# Nanobody Swaps Against a GGDEF Domain-Containing Protein

The target is a GGDEF domain-containing protein from unclassified Betaproteobacteria.

Target sequence: MIEIELAEIEDRIPTYPPQAQTDIRWLVREVRKLSNLGSRHPQPPASAIYDPLTGLLSGGAYGVRFAMARARAGRNKKMFAVMSIDLPLAANVAAGALSEQEAEETLKQIAARITGCVRETDTVARIDYEKFAVILEDLAMPENAERVKQKIQAALAEPVKLGDRAARAESSISLQFYQTSRPAGSQLH

Starting nanobody, numbered sequentially along the chain: QVQLVESGGGLVQAGGSLRLSCAASGRSISTYAMGWFRQAQGKEREFVATIGRTGGGTYYTNSVKGRFTISRDDATNTVYLQMNSLKPEDTAIYYCAAEKGGGFSPVDDPKDYAYWGQGTQVTVSS

Predicted complex (target, then binder):
């Protein structure tokens, strides 16, 4: 999977200014080196790529997926969006309104609901204790991302089942749109 | 400050239907998740149904699921409880309530509701 995306990036390199070509080739080699280390040496723990609680991508792996989405958007001349989803769990654990076990169960249910609202090829990550990120690619119009946001809002509005009780976890959802990406060496022309 | 007033209660035969209304004043309910509770004579107040701020996020106690429907109309600042296929066990004072908010709120715990109506009596005869 990652090698296919790297190969696509490499195929586009001649379309950039020469200085950007050099930088992109270096970045592709560094990503490929890290990928090859995982396949030829003791594998990094699954938790370095995936969040062990939810099975979603970790914050570090999210950063790589964001860079790839930006590169694809430049190639396809399409916008992409990042959705940030925040929950008020830490404060409620600290206040005693929610146990740590209940907070973990909430995170698992929220992760599953977000995943159910997007395509399998969309990126869903848990990037901080109570923060999730979604990358929505190949957007023709901002309204497409707003519809996904509304679908996620509706799914997260359902109460979370926590053993013998149910609770409402209010979420804060925001969108950031990206229309173009430029290599570092070409952005100032 | 939200003030809640229930109406639509009364006497109905088993198998019948009633629609309760909860009219809010003072503030818009658009920022509150809303709930219905009931209290039968000699019993503790129990959760019936809840609805989220946007009209989604509904949840029902098992004994009313499939028979009762909660809804809201933020333009008229009103919450409704449609009660169908009523049973004598549904006899109670019904209360409308607004959640405190603040992120995480157990839906079935009365302590997480900040504003309460005075209640409306529903009596289901056999």
């Amino acid at each position: 999977m990652i090698e296919i995306e790297l190969a696509e990036i490499e195929d586009r390199i001649p379309t950039y200014p020469p200085q950007a070509q050099t930088d992109i080739r270096w970045l592709v080699r560094e990503v490929r080196k890290l990928s090859n280390l995982g396949s030829r040496h003791p594998q990094p723990p699954a938790s370095a790529i995936y969040d062990p609680l939810t099975g979603l991508l970790s914050g570090g792996a999210y950063g790589v997926r964001f860079a790839m989405a930006r590169a694809r958007a430049g190639r396809n001349k399409k916008m992409f969006a990042v959705m940030s989803i925040d929950l008020p769990l830490a404060a409620n654990v600290a206040a005693g309104a929610l146990s740590e076990q209940e907070a973990e169960e909430t995170l698992k249910q929220i992760a599953a609901r977000i995943t159910g609202c997007v395509r399998e090829t969309d990126t869903v990550a848990r990037i901080d204790y109570e923060k999730f990120a979604v990358i929505l690619e190949d957007l023709a119009m901002p309204e497409n991302a707003e519809r996904v946001k509304q679908k996620i809002q509706a799914a997260l509005a359902e109460p979370v089942k926590l053993g013998d009780r149910a609770a409402r976890a209010e979420s804060s959802i925001s969108l950031q749109f990206y229309q173009t990406s430029r290599p570092a060496g070409s952005q100032l022309h | 400050q939200v003030q809640l007033v229930e109406s639509g209660g009364g006497l109905v035969q088993a198998g019948g239907s009633l629609r309760l209304s909860c009219a809010a004043s003072g503030r818009s309910i658009s920022t509150y998740a809303m709930g219905w509770f009931r209290q039968a004579q000699g019993k503790e107040r129990e959760f019936v149904a809840t609805i989220g701020r946007t009209g989604g996020g509904t949840y029902y106690t098992n004994s009313v699921k499939g028979r009762f429907t909660i809804s809201r109309d933020d333009a008229t600042n009103t919450v409704y409880l449609q009660m169908n296929s009523l049973k004598p066990e549904d006899t109670a004072i019904y209360y409308c309530a607004a959640e405190k908010g603040g992120g995480f709120s157990p839906v079935d715990d009365p302590k997480d509701y900040a504003y309460w109506g005075q209640g409306t009596q529903v009596t289901v005869s056999s």

All structures and binding effects here are predicted by a model, not measured in experiments.

## Step 1: Phe104 to Leu and Asp108 to Val

Q: What happens when the nanobody's CDR3 takes Phe104 to Leu and Asp108 to Val?

A: The pair is predicted to impair binding severely. In the starting design, Phe104 rests against target Asn92, Leu98, Leu162, Ala167 and Ala169, while Asp108 only grazes target Asp164, Arg165 and Ala166. The variant cannot be placed reliably on the target. Losing the broad aromatic ring may matter, but the swaps are not separated. The starting design remains the current lead.

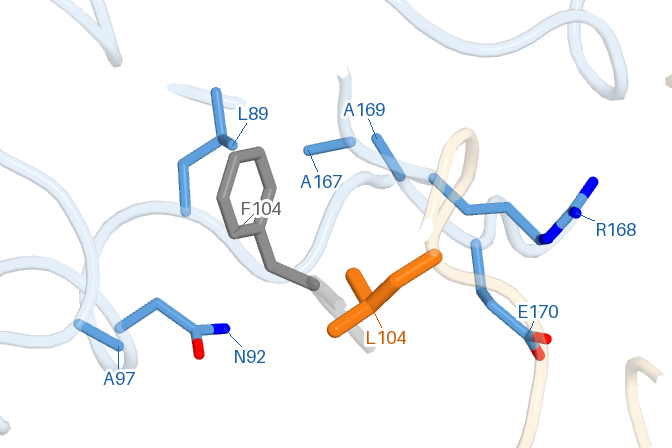
Phe104 to Leu, overlaid on the earlier pose, with the old side chain gray, the new one orange and target residues including Asn92, Ala167 and Ala169 blue. In every panel, a dashed line is a polar contact in that particular model; the discussion ignores those that don't recur across predictions.

## Step 2: Gly52 to Ser and Ser105 to Asp

Q: How does the binder fare with Gly52 to Ser in CDR2 and Ser105 to Asp in CDR3?

A: It is far less likely to bind, by the model. Gly52 lies at the edge of contact with target Arg168, and Ser105 hydrogen-bonds to that residue, backbone to backbone. An acid near an arginine might seem attractive, but no dependable arrangement emerges to show a salt bridge. Neither swap is kept.

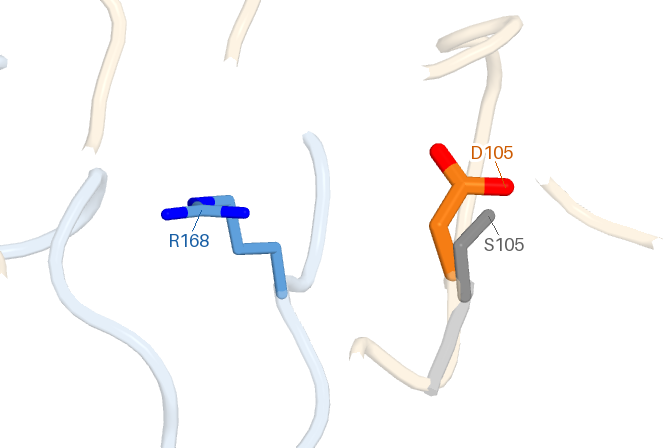
Binder Ser105 to Asp beside target Arg168.

## Step 3: Gly103 to Leu

Q: What does Gly103 to Leu in the binder's CDR3 do?

A: This swap is expected to reduce affinity sharply. Gly103 makes a backbone hydrogen bond with the backbone of target Glu170, and with leucine the binding mode becomes uncertain. Glycine allows backbone shapes that other residues resist, which may help this loop settle. The current lead keeps it.

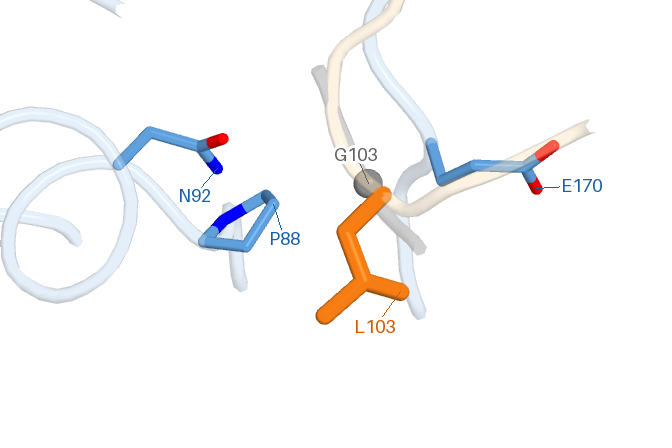
Binder Gly103 to Leu with target Pro88, Asn92 and Glu170.

## Step 4: Thr50 to Trp

Q: What follows from Thr50 to Trp in the binder's CDR2?

A: Predicted binding is greatly impaired, and the swap is set aside. Thr50 hydrogen-bonds to target Arg168, whereas the variant has no trustworthy placement. Trading a small hydroxyl-bearing side chain for a bulky ring apparently does not suit the starting interface, though no new contacts are available to show why.

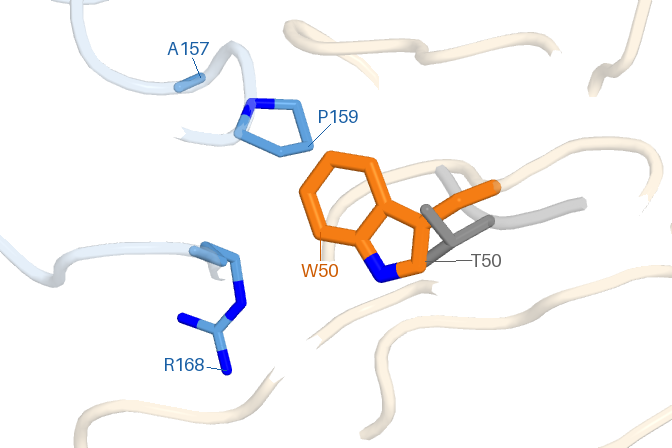
Binder Thr50 to Trp near target Ala157, Pro159 and Arg168.

## Step 5: Thr50 to Lys and Ile51 to Val

Q: How do Thr50 to Lys and Ile51 to Val, both in CDR2, affect the binder?

A: Together they are expected to reduce affinity by a wide margin. Thr50 has its hydrogen bond to target Arg168, which Ile51 scarcely reaches. The model finds no convincing complex for the variant. Repulsion between lysine and arginine is plausible, but the valine may contribute too. Both are dropped.

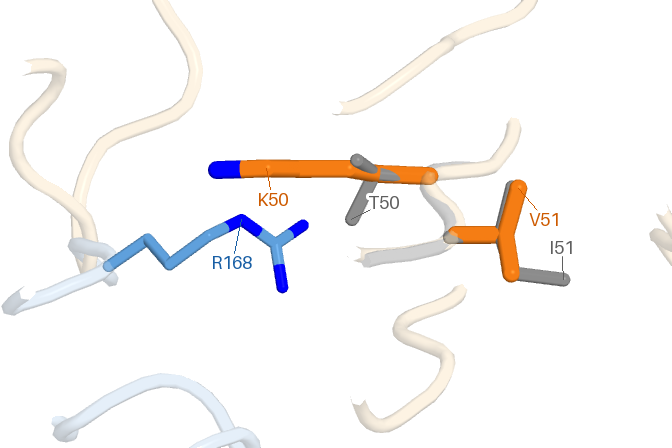
Binder Thr50 to Lys and Ile51 to Val, overlaid on the earlier pose beside target Arg168.

## Step 6: Thr50 to Tyr and Gly57 to Ile

Q: What is the effect of Thr50 to Tyr with Gly57 to Ile in the binder's CDR2?

A: By the model, binding becomes much less likely. Both original residues hydrogen-bond to target Arg168, Gly57 through its backbone. The larger side chains may disturb that arrangement, but the variant's position is too uncertain to tell. The current lead is unchanged.

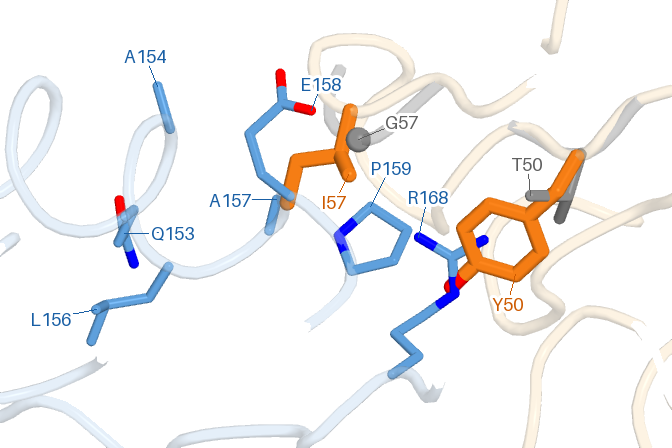
Binder Thr50 to Tyr and Gly57 to Ile, overlaid on the earlier pose near target Ala157, Glu158, Pro159 and Arg168.

## Step 7: Gly52 to Ala and Ser105 to Gly

Q: Where do Gly52 to Ala and Ser105 to Gly leave the binder?

A: They are predicted to impair binding heavily and are discarded. Gly52 only brushes target Arg168, and Ser105 bonds to it through backbone atoms that glycine also has. Even so, no reliable complex results. The old contacts do not explain so large an effect.

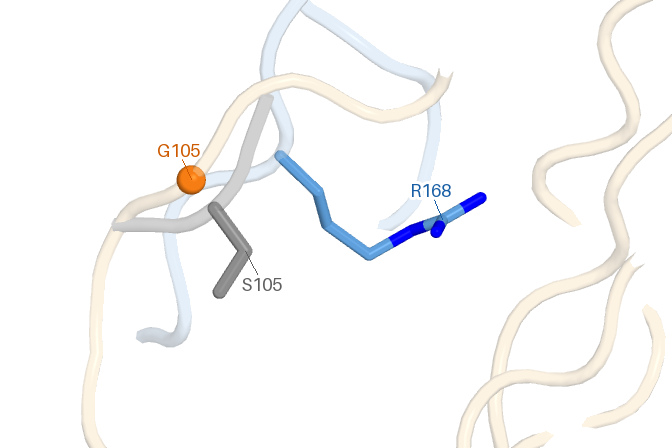
Binder Ser105 to Gly next to target Arg168.

## Step 8: Gly52 to His and Phe104 to Leu

Q: How does the binder respond to Gly52 to His with Phe104 to Leu?

A: Expected affinity falls steeply. Histidine adds a ring near target Arg168, while leucine removes the ring lying against target Leu98, Leu162 and nearby alanines. The new contacts cannot be assigned with confidence. Sharing Leu104 with step 1 casts suspicion on that swap without isolating it. Neither change carries forward.

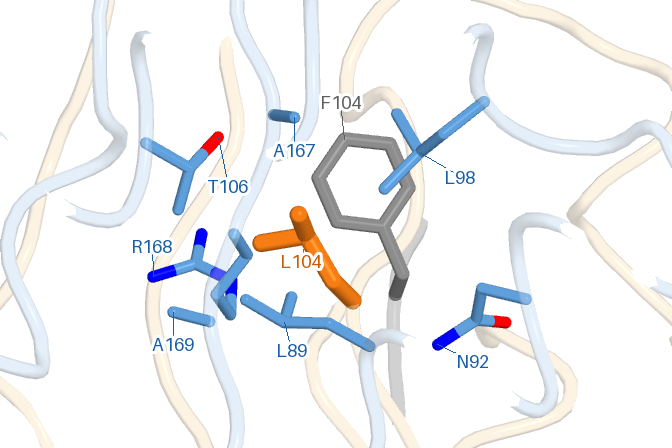
Binder Phe104 to Leu among target Leu89, Asn92, Leu98, Ala167 and Ala169.

## Step 9: Gly57 to Ser and Val107 to Asp

Q: What comes of Gly57 to Ser in the binder's CDR2 and Val107 to Asp in its CDR3?

A: The model rates this variant far less likely to bind. Gly57's backbone bonds to target Arg168. Val107 nestles against target Pro159, Ala166, Ala167 and Arg168, with a backbone hydrogen bond to Ala166. Burying a charge there could be costly, although the variant yields no firm structure to check. The starting design still leads.

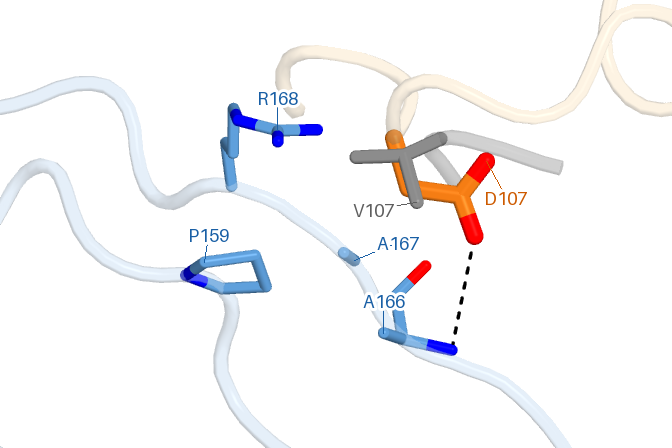
Binder Val107 to Asp with target Pro159, Ala166, Ala167 and Arg168.

## Step 10: Gly52 to Tyr and Pro106 to Trp

Q: What happens with Gly52 to Tyr in the binder's CDR2 and Pro106 to Trp in its CDR3?

A: The pair is predicted to improve binding greatly. Both old residues make only marginal contact. Tyr52 now lies against target Ala157 and Arg168. Trp106 spreads over target Glu102, Leu162, Arg165, Ala166 and Ala167, and hydrogen-bonds to the backbone of target Ala97. Binder Asp108 also gains a salt bridge to target Arg165.

In exchange, target Arg168 loses its contact with binder Ala33 and its hydrogen bond with binder Gly57, and binder Phe104 leaves target Leu162. Filling underused space with aromatic rings seems to outweigh those losses. Both swaps enter the current lead.

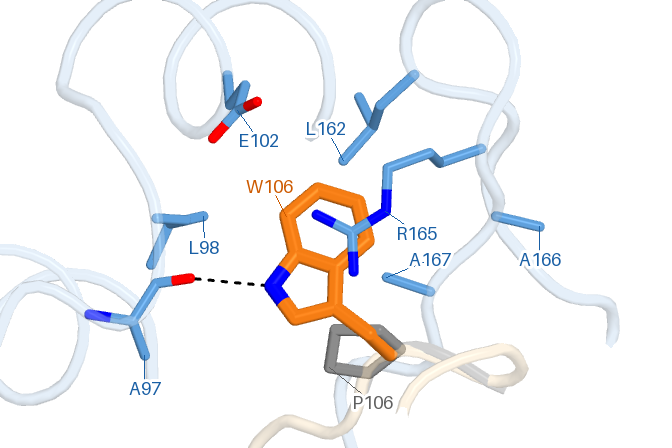
Binder Pro106 to Trp with target Ala97, Glu102, Leu162, Arg165 and their neighbours.

## Step 11: Gly57 to Pro

Q: How does Gly57 to Pro in CDR2 affect the binder?

A: It is expected to enhance affinity. In the current lead, Gly57 merely skims target Glu158 and Arg168. Proline sets its ring against target Ala157 and Glu158, and binder Phe104 picks up target Leu89. With the glycine's hydrogen bond already gone, added packing and a stiffer loop probably come at little cost. Pro57 is kept.

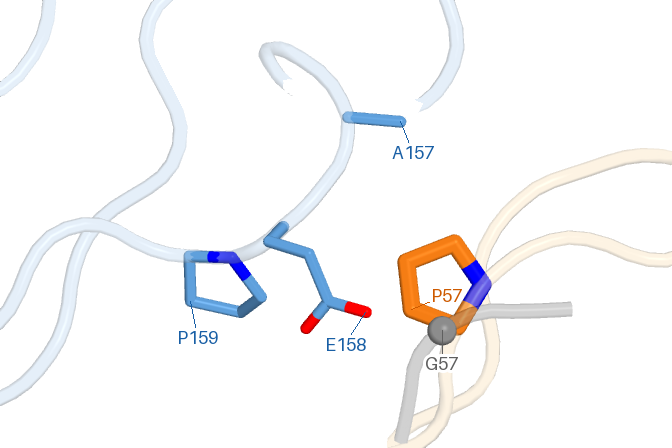
Binder Gly57 to Pro beside target Ala157, Glu158 and Pro159.

## Step 12: Trp106 to Ile

Q: What does Trp106 to Ile in the binder's CDR3 do?

A: A large reduction in affinity is predicted. Isoleucine still touches target Arg165 and Ala167, but gives up Glu102, Leu162, Ala166 and the hydrogen bond to Ala97. Binder Asp108 loses its salt bridge, and binder Phe104 loses target Leu89. Hydrophobicity alone appears insufficient without the indole's reach and hydrogen-bond donor. Trp106 stays.

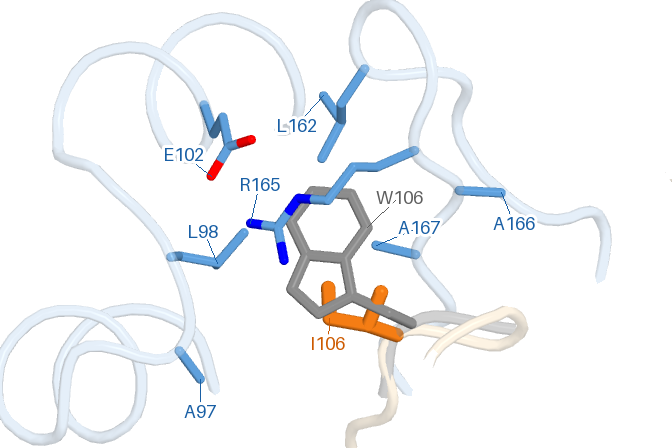
Binder Trp106 to Ile with target residues including Ala97, Leu162, Arg165 and Ala167.

## Step 13: Tyr52 to Gly and Ser105 to Phe

Q: How does the binder fare with Tyr52 to Gly and Ser105 to Phe?

A: It is less likely to bind, by the model. In the current lead, Tyr52 leans on target Ala157 and Arg168 and hydrogen-bonds to target Glu170, whereas glycine makes no lasting contact. Phe105 preserves the backbone bond to target Arg168 and adds packing against it. The contacts suggest that losing tyrosine is the cost, though the swaps are not tested separately. Neither is adopted.

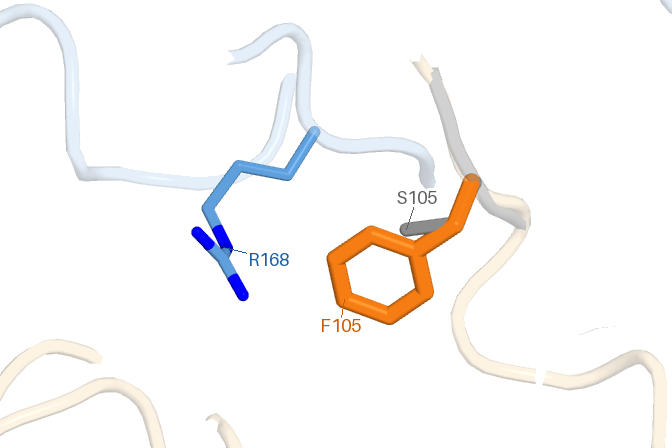
Binder Ser105 to Phe alongside target Arg168.

## Step 14: Thr50 to Trp and Asp108 to Asn

Q: What follows from Thr50 to Trp with Asp108 to Asn in the binder?

A: These swaps are predicted to improve binding, and both join the current lead. Trp50 replaces threonine's hydrogen bond to target Arg168 with packing against target Pro159 and Arg168. Asn108 gives up the salt bridge to target Arg165 but lies against it, and hydrogen-bonds to the backbones of target Asp164 and Ala166. Binder Gly102 and Ser105 gain hydrogen bonds to target Arg168, while binder Phe104 trades target Leu89 for Ala97.

Trp50 alone greatly impairs predicted binding in step 4. Its effect therefore seems to depend on its surroundings, whether Asn108, the swaps kept earlier or both.

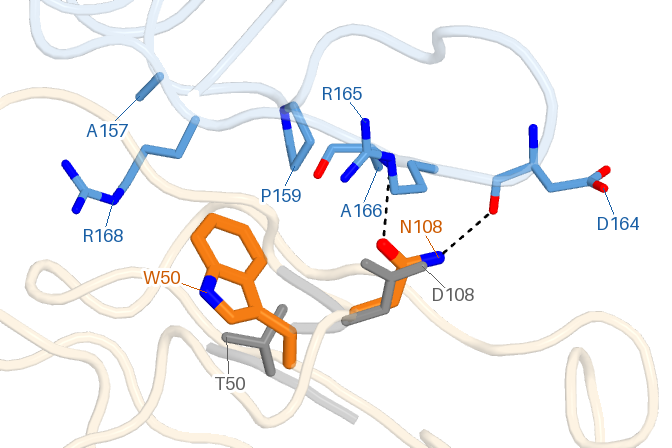
Binder Thr50 to Trp and Asp108 to Asn with target Pro159, Asp164, Arg165, Ala166 and Arg168.

## Step 15: Phe104 to Leu and Trp106 to Asp

Q: What is the effect of Phe104 to Leu and Trp106 to Asp in the binder's CDR3?

A: They are expected to reduce affinity drastically. Leu104 retains target Asn92, Ala97, Leu98 and Ala169 but loses Ala167. Asp106 forms a salt bridge with target Arg165 and abandons tryptophan's other partners.

Binder Gly102 and Ser105 lose their newly gained bonds to target Arg168, and binder Arg53 comes close to that like charge. Added contacts from binder Pro57 to target Ala154 and binder Asn108 to target Ala166 evidently do not compensate. The current lead stands.

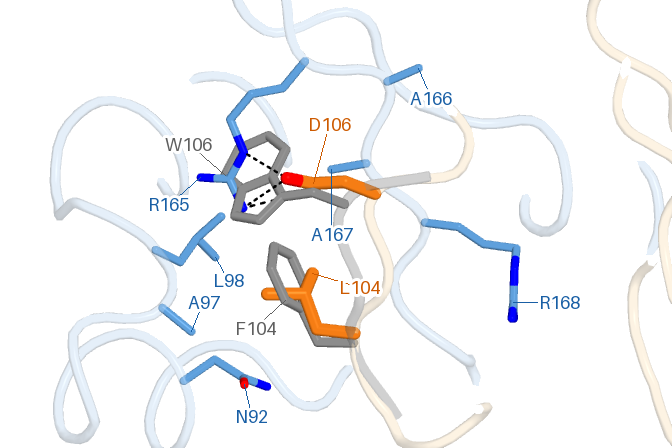
Binder Phe104 to Leu and Trp106 to Asp near target Asn92, Ala97, Leu98, Arg165 and Ala167.

## Step 16: Trp106 to Asp

Q: What does the binder's Trp106 to Asp do on its own?

A: It too is predicted to impair binding severely, even with binder Phe104 intact. The salt bridge to target Arg165 forms, but the bond to target Ala97 and the broad packing disappear. The same disturbances around target Arg168 recur, and binder Asn108 no longer rests on target Arg165. A charge pair seems a poor substitute for the large ring, so Trp106 remains.

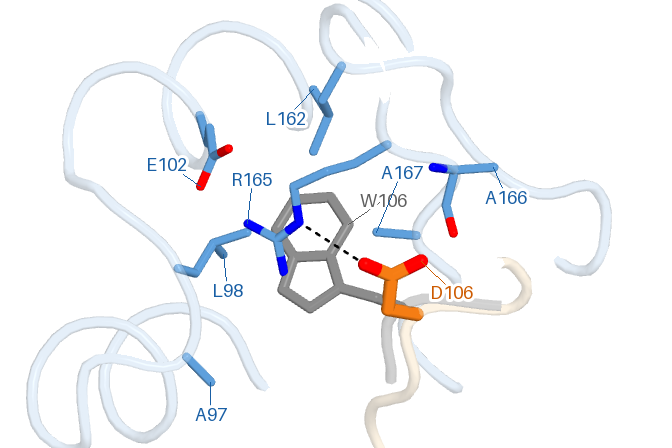
Binder Trp106 to Asp with target Ala97, Leu98, Glu102, Leu162 and Arg165 through Ala167.

## Step 17: Gly103 to Leu and Phe104 to Tyr

Q: How do Gly103 to Leu and Phe104 to Tyr in CDR3 affect the binder?

A: The pair is expected to reduce affinity and is not kept. Leu103 maintains the backbone bond to target Glu170 and adds packing on target Pro88 and Glu170. Tyr104 exchanges target Ala97 for Leu89 and holds its other neighbours. These contacts do not explain the decline, although step 3 also suggests a preference for glycine at binder position 103.

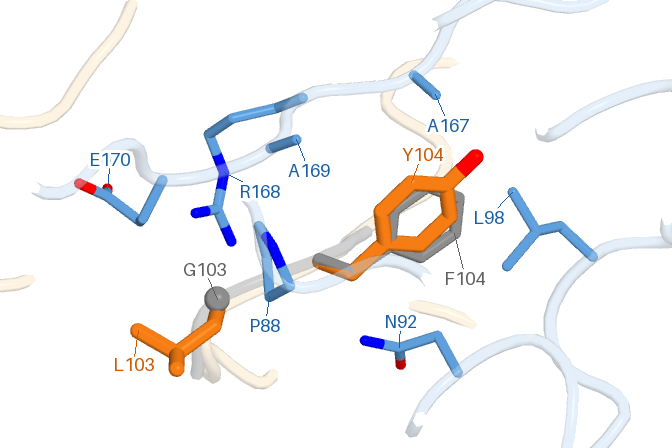
Binder Gly103 to Leu and Phe104 to Tyr near target Pro88, Asn92, Leu98 and Glu170.

## The resulting design

The best design overall comes from step 14 and carries Thr50 to Trp, Gly52 to Tyr, Gly57 to Pro, Pro106 to Trp and Asp108 to Asn. It is far more likely to bind than the starting nanobody, by the model, and its interface is predicted with confidence.

Final sequence: QVQLVESGGGLVQAGGSLRLSCAASGRSISTYAMGWFRQAQGKEREFVAWIYRTGGPTYYTNSVKGRFTISRDDATNTVYLQMNSLKPEDTAIYYCAAEKGGGFSWVNDPKDYAYWGQGTQVTVSS

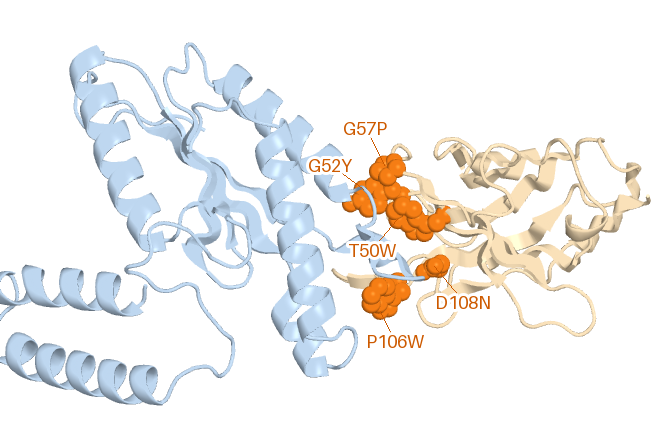
The whole final complex, with the target pale blue, the binder pale orange and side chains that differ from the start as orange spheres.

## What this target wants from a binder

The predictions favor a CDR3 that pairs its backbone with the target's, using binder Gly103, Ser105 and Val107 opposite target Glu170, Arg168 and Ala166. The clearest side-chain preference is tryptophan at binder position 106, spanning target Ala97, Leu162 and Arg165. Flanking it, the favored designs keep aromatic Phe104 near target Leu98 and nonpolar Val107 near target Pro159. Binder Asn108 offers hydrogen bonds to the target backbone, while binder Asp109 supplies a salt bridge to target Arg165.

Around target Arg168, the model favors the binder's aromatic Trp50 and Tyr52 together with acidic Glu99. Binder Pro57 adds compact packing on target Ala157 and Glu158, and binder Arg53 pairs with target Glu170. Trp50, Tyr52 and Asn108 are supported only in combination with other swaps.

The predictions argue against isoleucine or aspartate at binder position 106, leucine at 103, and Trp50 alone in the starting design. Paired swaps also cast doubt on replacing Phe104 or placing a charge at 50, 105 or 107. Overall, they favor broad aromatic packing around an intact backbone pairing.